Q: What is the target, and where does the binder sit on it?

A: The target is a DUF3800 domain-containing protein from Mycobacteriales. The site spans several strands and their neighboring helices and loops, and an 81-residue minibinder meets it mainly with its opening loop and first two helices. All structures and binding changes here are computed, not measured.

Q: The target sequence is: MASKGWVQQGGAAALLGDAYRRAPGGYVAFLDESFELGANRRTFYLMSAVVAHRDQLTPLRNGLLDVVGDRYWHTTESLLTSDGRQQAVEVAEYLGDENGTEVCIVSCRMPLGDDGGDAARRACFGQLAASLCTGTQPLAGEVHLMVLEQRETQHERSFDAKIVKELRAEKVICRQCQLKQVSPRDEKLLWLPDLVSSAVRRSITHQEKDLLEPIEHIVRVLNCP

The binder starts as: LPDPDAKLTLKEFMPVVALFFQQMLDELIERYNTEGKKDPKVKAEVRRKAVILRDDLSSINNPDVKAVLKQAKAFLAEIDS

Structure prediction before any mutation:
């Protein structure tokens, strides 16, 4: 444990600390996508948000790191081994702890039909952002800060930023709603929506429930037509 | 279909997905029966979409869509007979 006034000096604190302090209402959503490939094409698309209050971010991050350590982590890679699978289950159990206050919202578009990935992302992200901004049950309040795993290219990152600008212009979300695009290397809490996305996807495609069961009570799904 | 803004449990969500697929299949069947039997271009288009629908349903290994998948397969067998 931290014994000398331990402080996280890099990563999240350097990049996001001011955003977390300024977030209206105090709630933050951590977002990630997942999709399932059917026969030669995508079958469905989903985007998951894990919502936590800013006062819980440090305890949540510390608990996550206690389970998985300070190594690069992806749910898909973890599921390839018995030890990694057990770690993934432990992360899910930590996230869904009965005394916790986290909520998971998933926007899912199924089936994709002839849609490309960009259209599904725009639709699911937009629906999810609107729901977070409204903040109705089971959310404890409005969410105006979204932290999304940044994509590789500037074109992709600009695409995501443009979605938020358009949603504000259309008044689907309020002007205070902000998007921050960061790497999981800089904000480990982005591993949580990666896990939620995998748990939901595998429950649908493989009927595997070991990841989903610990968090099922805090997961809600939006049907994105 | 439920309110698109409704926050569903996963158990509530899968029947909604099944209903959506059923509606898509029903529309293809209706178009085949009313137009596709007489018009080869419509038949081909309906068949193409039904193949996509069957393949999408097949990739979802979930009991809630199983009945719709069976119907999609039967429909394609009818078109191809």
């Amino acid at each position: 444990m931290a014994s000398k006034g331990w402080v996280q000096q890099g990563g999240a604190a350097a990049l996001l600390g001011d955003a977390y302090r300024r977030a209206p209402g105090g709630y933050v959503a951590f977002l990630d996508e997942s999709f399932e490939l059917g026969a030669n094409r995508r079958t469905f698309y989903l985007m998951s948000a894990v919502v936590a209050h800013r006062d819980q971010l440090t305890p949540l991050r510390n608990g996550l790191l206690d389970v998985v350590g300070d190594r690069y982590w992806h749910t898909t890679e973890s599921l390839l081994t018995s030890d990694g699978r057990q770690q993934a289950v432990e992360v899910a159990e930590y996230l869904g702890d009965e005394n916790g206050t986290e909520v998971c919202i998933v926007s899912c578009r199924m089936p994709l039909g002839d849609d490309g990935g960009d259209a599904a992302r725009r639709a699911c992200f937009g629906q999810l952002a609107a729901s977070l901004c409204t903040g109705t049950q089971p959310l404890a309040g409005e969410v105006h800060l979204m932290v999304l795993e940044q994509r590789e290219t500037q074109h992709e990152r600009s695409f995501d930023a443009k979605i938020v600008k358009e949603l504000r212009a259309e008044k689907v979300i309020c002007r205070q709603c902000q998007l921050k695009q960061v790497s999981p290397r800089d904000e480990k809490l982005l591993w949580l929506p990666d896990l939620v996305s995998s748990a939901v996807r595998r429950s649908i495609t493989h009927q595997e429930k070991d990841l989903l069961e610990p968090i099922e009570h805090i997961v809600r799904v939006l049907n994105c037509p | 279909l439920p309110d698109p803004d409704a926050k569903l449990t996963l158990k509530e969500f899968m029947p909604v997905v099944a209903l959506f697929f059923q509606q898509m299949l029903d529309e293809l069947i209706e178009r085949y029966n009313t137009e596709g039997k007489k018009d080869p271009k419509v038949k081909a288009e309906v068949r193409r979409k039904a193949v996509i629908l069957r393949d999408d349903l097949s990739s979802i290994n979930n009991p809630d869509v199983k009945a719709v998948l069976k119907q999609a397969k039967a429909f394609l067998a009818e078109i191809d007979s």

How do they fit together?

A: The binder's opening loop lies along the target strand carrying R220 and V221. On helix 1, binder F13 rests against target C108, V221 and N223, while binder V17, F21 and M24 cover target M110 and P111. On helix 2, binder D56 forms a salt bridge with target R41. Each candidate is compared with the parent sequence, meaning the best design so far.

Q: If K7F is made, is the result a stronger or weaker binder?

A: Neither; it is predicted to be comparable, so the parent stays. In the opening loop, the lysine lies against target I105, P138 and R220 and hydrogen-bonds to S131 and T136. Phenylalanine gives up those bonds but keeps the packing and extends it to target Q137 and L222, which may offset the loss.

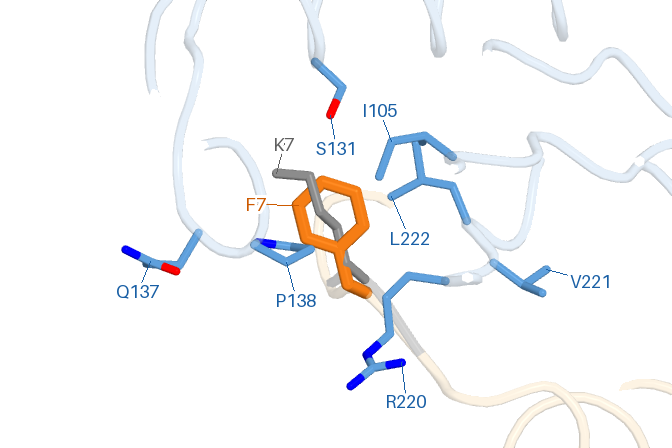
K7F, with the old side chain in gray, the new one in orange, and target residues including I105, P138 and R220 in blue. Here and below, any dashes link polar atoms that lie close in one sampled model; some don't hold up in repeat predictions, and the text doesn't count them.

Q: What is the predicted binding consequence of K11H?

A: None. This helix 1 lysine only grazes target E216, and histidine finds no lasting contact, so the charge appears to contribute little. The mutation is not kept.

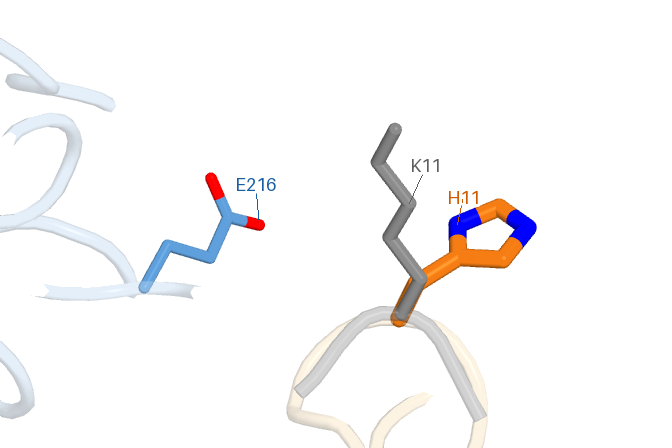
K11H beside target E216.

Q: Does V16N undermine what the parent sequence does well?

A: Yes, predicted binding weakens, and valine stays. On helix 1 it brushes target N223, whereas asparagine holds no steady contact. Among other shifts, binder K7 loses contact with target I105, and binder I60 with target M110. Asparagine is a poor helix former, so it may unsettle how the binder sits.

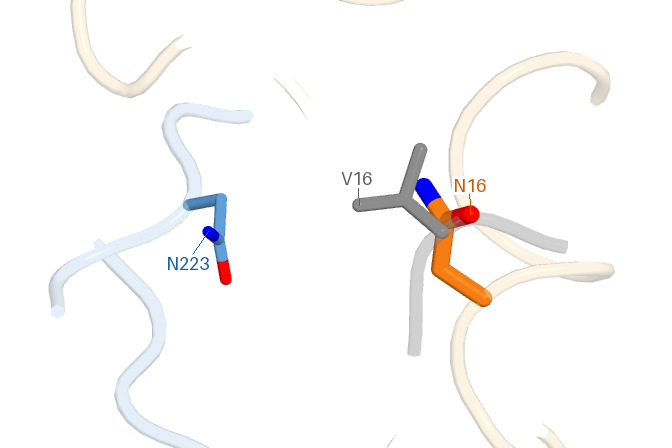
V16N beside target N223.

Q: With F13H as the only difference from the parent sequence, does binding stay the same?

A: No, it is predicted to fall sharply, so the parent stays. The helix 1 phenylalanine lies across target C108, V221 and N223, and with histidine the binder cannot be placed reliably. That leaves no new contacts to inspect, but a smaller, more polar ring probably suits this partly hydrophobic patch poorly.

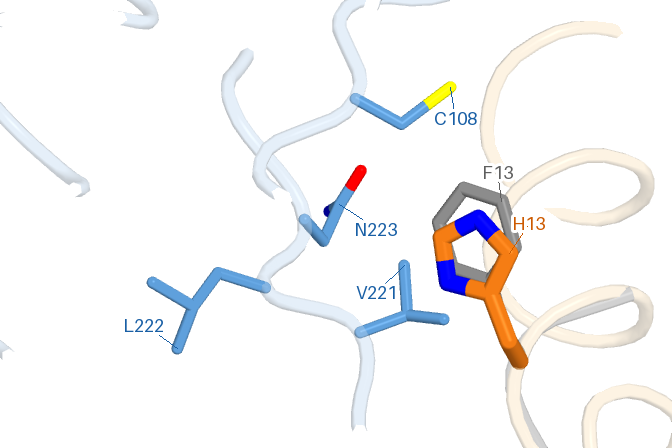
F13H laid onto the parent's pose, with target C108, V221, L222 and N223.

Q: Is the F13A candidate predicted to be the better binder?

A: No, it is predicted to be far worse, and F13 is retained. Alanine removes the ring that meets target C108, V221 and N223, and again no dependable arrangement emerges. Together with histidine, this suggests the position needs both bulk and hydrophobicity.

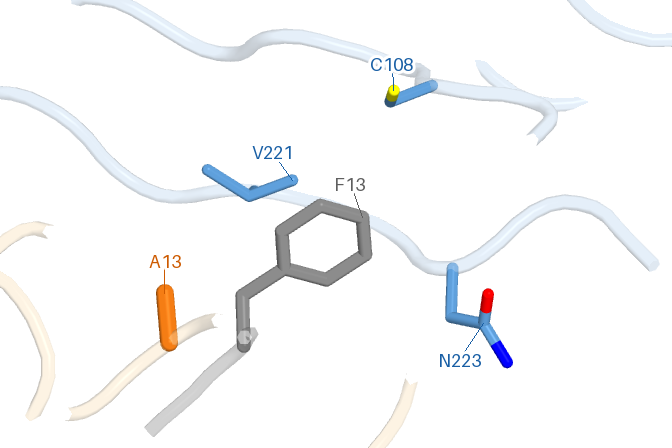
F13A laid onto the parent's pose, with target C108, V221 and N223.

Q: Would you call the L8F candidate a stronger or weaker binder?

A: Neither, by prediction, so leucine stays. This loop position makes a backbone-to-backbone hydrogen bond with target V221, and phenylalanine preserves it. A main-chain contact can plausibly tolerate a change of side chain.

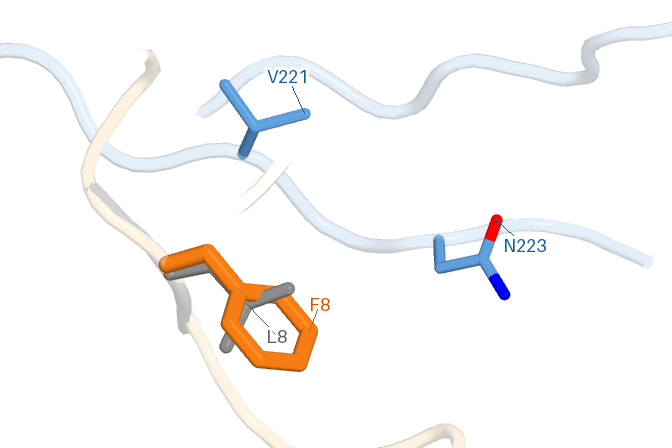
L8F beside target V221 and N223.

Q: How would you sum up the effect of P4L on binding?

A: No real change is predicted, and proline stays. Both residues hydrogen-bond to target Q127 through the loop backbone. Leucine also leans against target P225, but that added nonpolar contact seems to count for little.

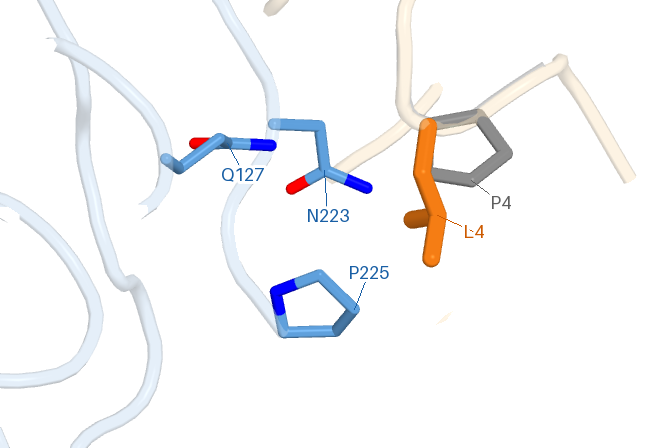
P4L with target Q127, N223 and P225.

Q: Does P63S undermine the parent sequence's hold on the target?

A: No, it is expected to keep pace, though it is not carried forward. The helix 3 proline rests on target Q207, which serine only skims. That contact therefore looks dispensable.

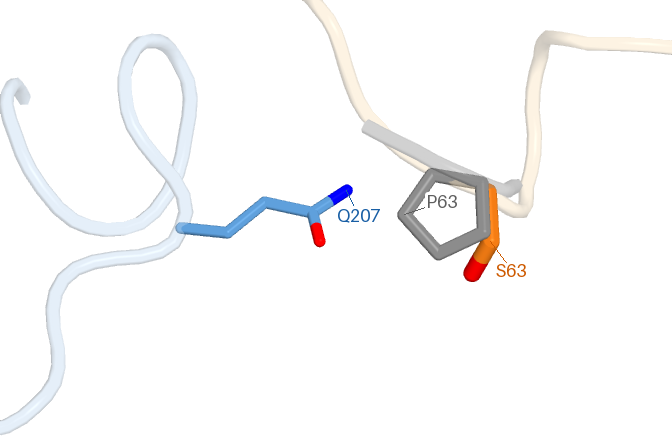
P63S beside target Q207.

Q: If S59V is the only change, does binding remain the same?

A: No, it is predicted to increase, and this candidate becomes the parent sequence. On helix 2, serine touches target T43 and hydrogen-bonds to it. Valine loses the bond but sits against both T43 and target E36. Its branched side chain may fill the space better, while a hydroxyl can bond to water about as readily as to the target.

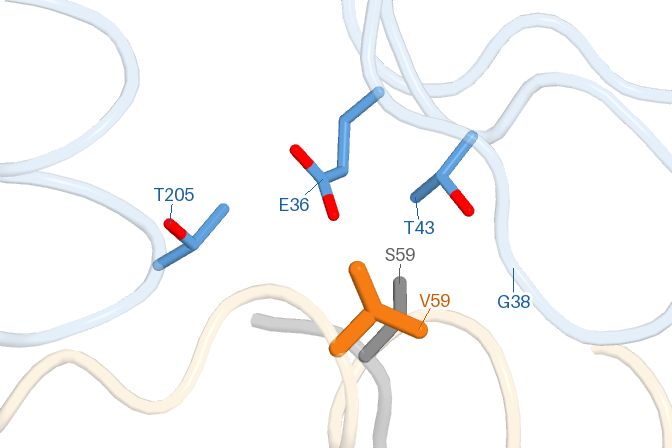
S59V with target E36, G38, T43 and T205.

Q: Is the D5I candidate predicted to bind better?

A: No, it is predicted to be comparable, and aspartate stays. Either side chain at this loop position makes only glancing contact with target L222. Some contacts shift elsewhere, but isoleucine apparently finds little surface to bury against.

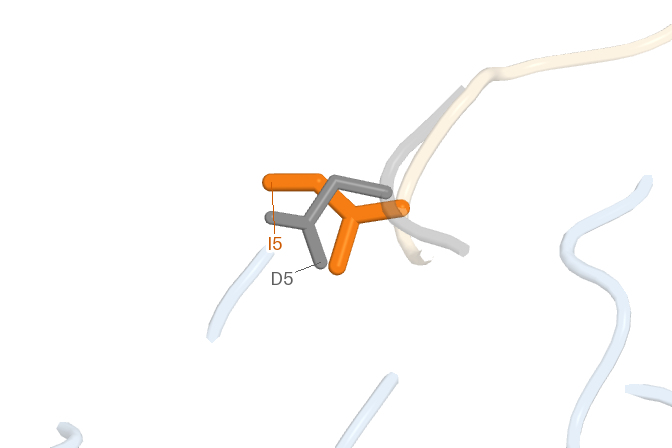
D5I, with no target residue close enough to be drawn.

Q: Does L10N make a stronger or weaker binder?

A: A far weaker one, by prediction, so leucine stays. On helix 1 it lightly touches target V200, S203, L212 and V221, and with asparagine the binder's placement becomes uncertain. Such light contacts do not explain so large a drop. Leucine may shield this mostly nonpolar patch or support the binder's own fold.

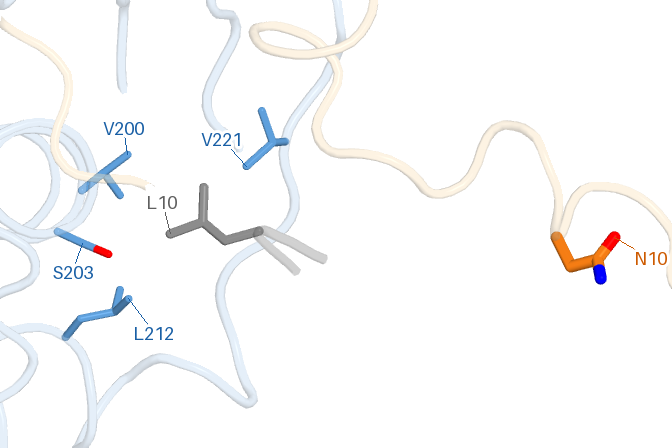
L10N laid onto the parent's pose, with target V200, S203, L212 and V221.

Q: What verdict describes the computed effect of F20Q on binding?

A: Improvement. The mutation joins S59V in the parent sequence. The helix 1 phenylalanine hardly reaches target N223, whereas glutamine hydrogen-bonds to it and to the backbone of target M110. Helix 2 gains contacts too, with binder I52, D56 and V59 meeting target G113, P111 and F44, respectively. A polar side chain may fit here more comfortably than a bulky ring.

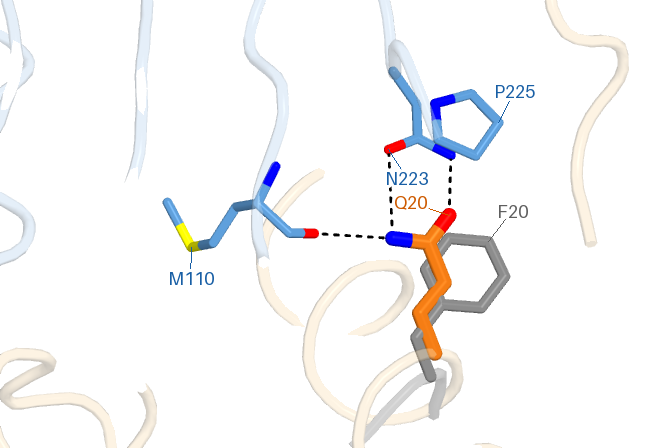
F20Q with target M110, N223 and P225.

Q: Does V16N undermine what this new parent sequence does well?

A: Yes, it is again predicted to weaken binding, and is dropped. Valine now sits against target N223, and asparagine loses that contact. Binder K7 also loses its packing with target I105 and its hydrogen bonds to target T136. The similar result in both backgrounds suggests that valine helps seat the opening loop.

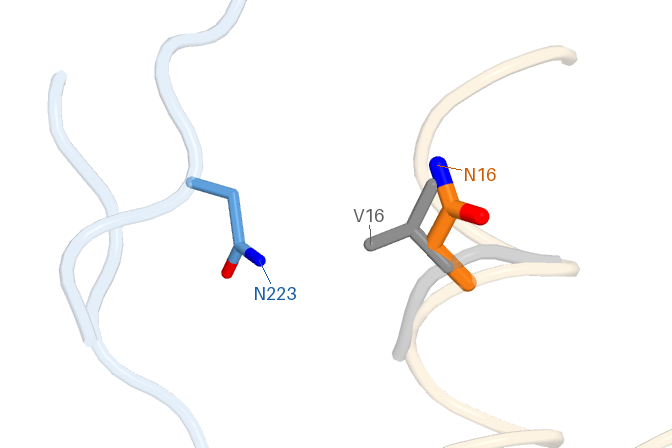
V16N in the updated parent, beside target N223.

Q: With Q20T as the sole difference, does binding remain the same?

A: Yes, it is predicted to stay about level, and glutamine is retained. Threonine loses the hydrogen bonds to target M110 and N223 and just grazes target P111. The helix 2 contacts that came with glutamine also disappear. Those contacts therefore cannot by themselves explain the earlier gain, which may owe more to replacing phenylalanine with something smaller and polar.

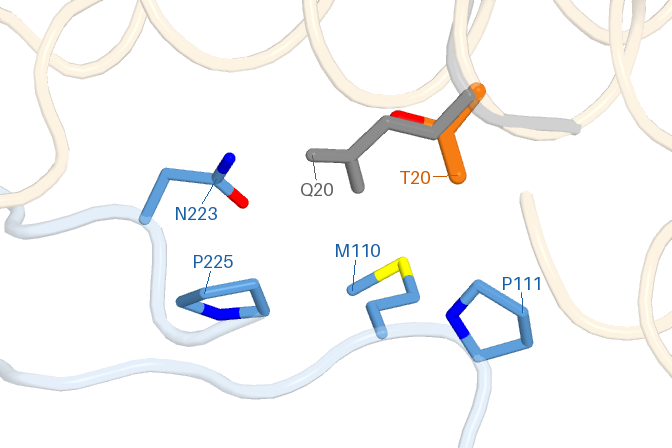
Q20T with target M110, P111, N223 and P225.

Q: Is the F21S candidate predicted to be the better binder?

A: Yes, it is predicted to be better, and it becomes the parent sequence. The helix 1 phenylalanine covers target M110 and P111, while serine scarcely reaches P111. However, binder F13 now meets target M110, binder L53 meets target P111, and binder I52 meets target R41. Removing the ring may let both helices settle closer to the target.

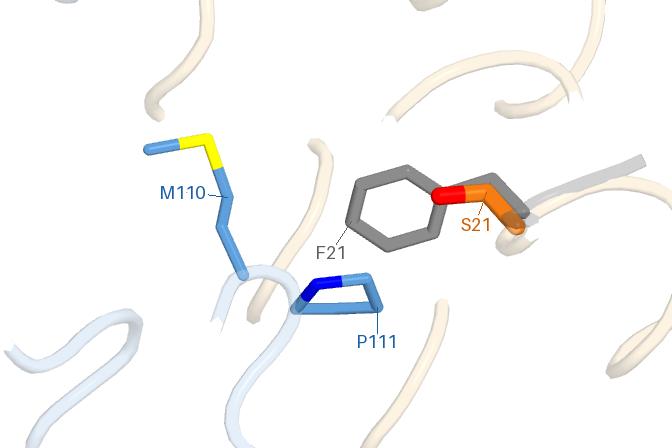
F21S beside target M110 and P111.

Q: If A6L is made, is the binder stronger or weaker?

A: Neither; modelled binding is comparable, so alanine stays. Both residues only brush target V221 and L222 from the opening loop, and the larger side chain seems to find nothing more to grip.

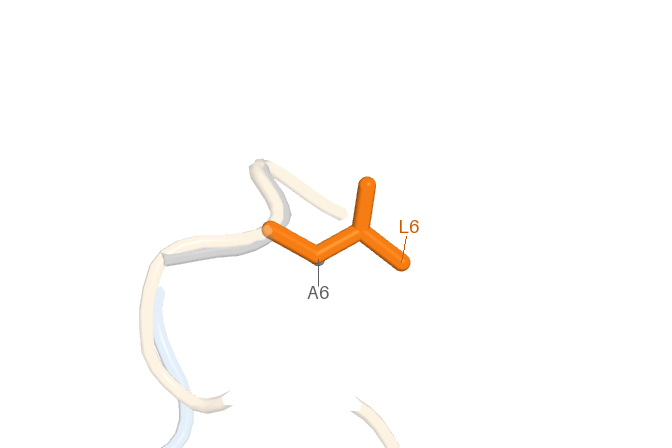
A6L, with no target residue near enough to be shown.

Q: Which design is best overall?

A: The one carrying S59V, F20Q and F21S. It is predicted to bind far better than the start, with a confidently modelled interface. Its sequence is: LPDPDAKLTLKEFMPVVALQSQQMLDELIERYNTEGKKDPKVKAEVRRKAVILRDDLSVINNPDVKAVLKQAKAFLAEIDS

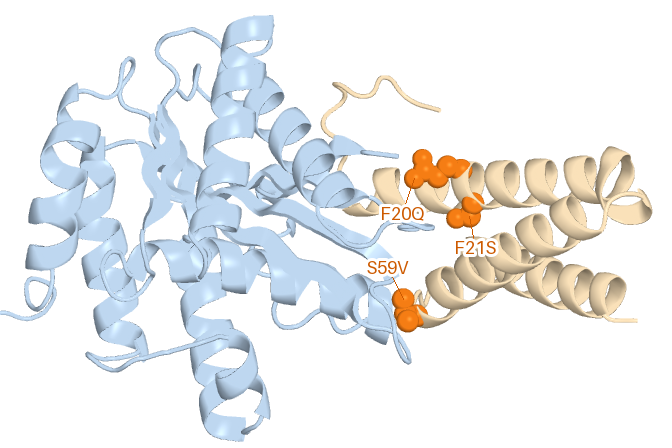
The final complex, with the target in pale blue, the binder in pale orange, and binder Q20, S21 and V59 as orange spheres.

Q: What does this target want from a binder?

A: The predictions favor a hydrophobic face on helix 1. Binder F13 supplies a large nonpolar ring for target C108, M110, V221 and N223, binder L10 lies against target I204 and L212, and binder V16 meets target N223. Farther along that helix they favor smaller, polar side chains: glutamine or threonine at 20, and serine at 21.

On helix 2 they favor valine over serine at 59, against target E36, T43 and F44. Binder D56 and R48 form salt bridges with target R41 and D114, respectively, though no mutation tests their importance. The opening loop holds target Q127 and V221 through its backbone and tolerates the hydrophobic replacements tried, without benefiting from them.

The predictions argue against shrinking binder F13 or making it polar, placing asparagine at 10 or 16, and keeping phenylalanine at 20 or 21.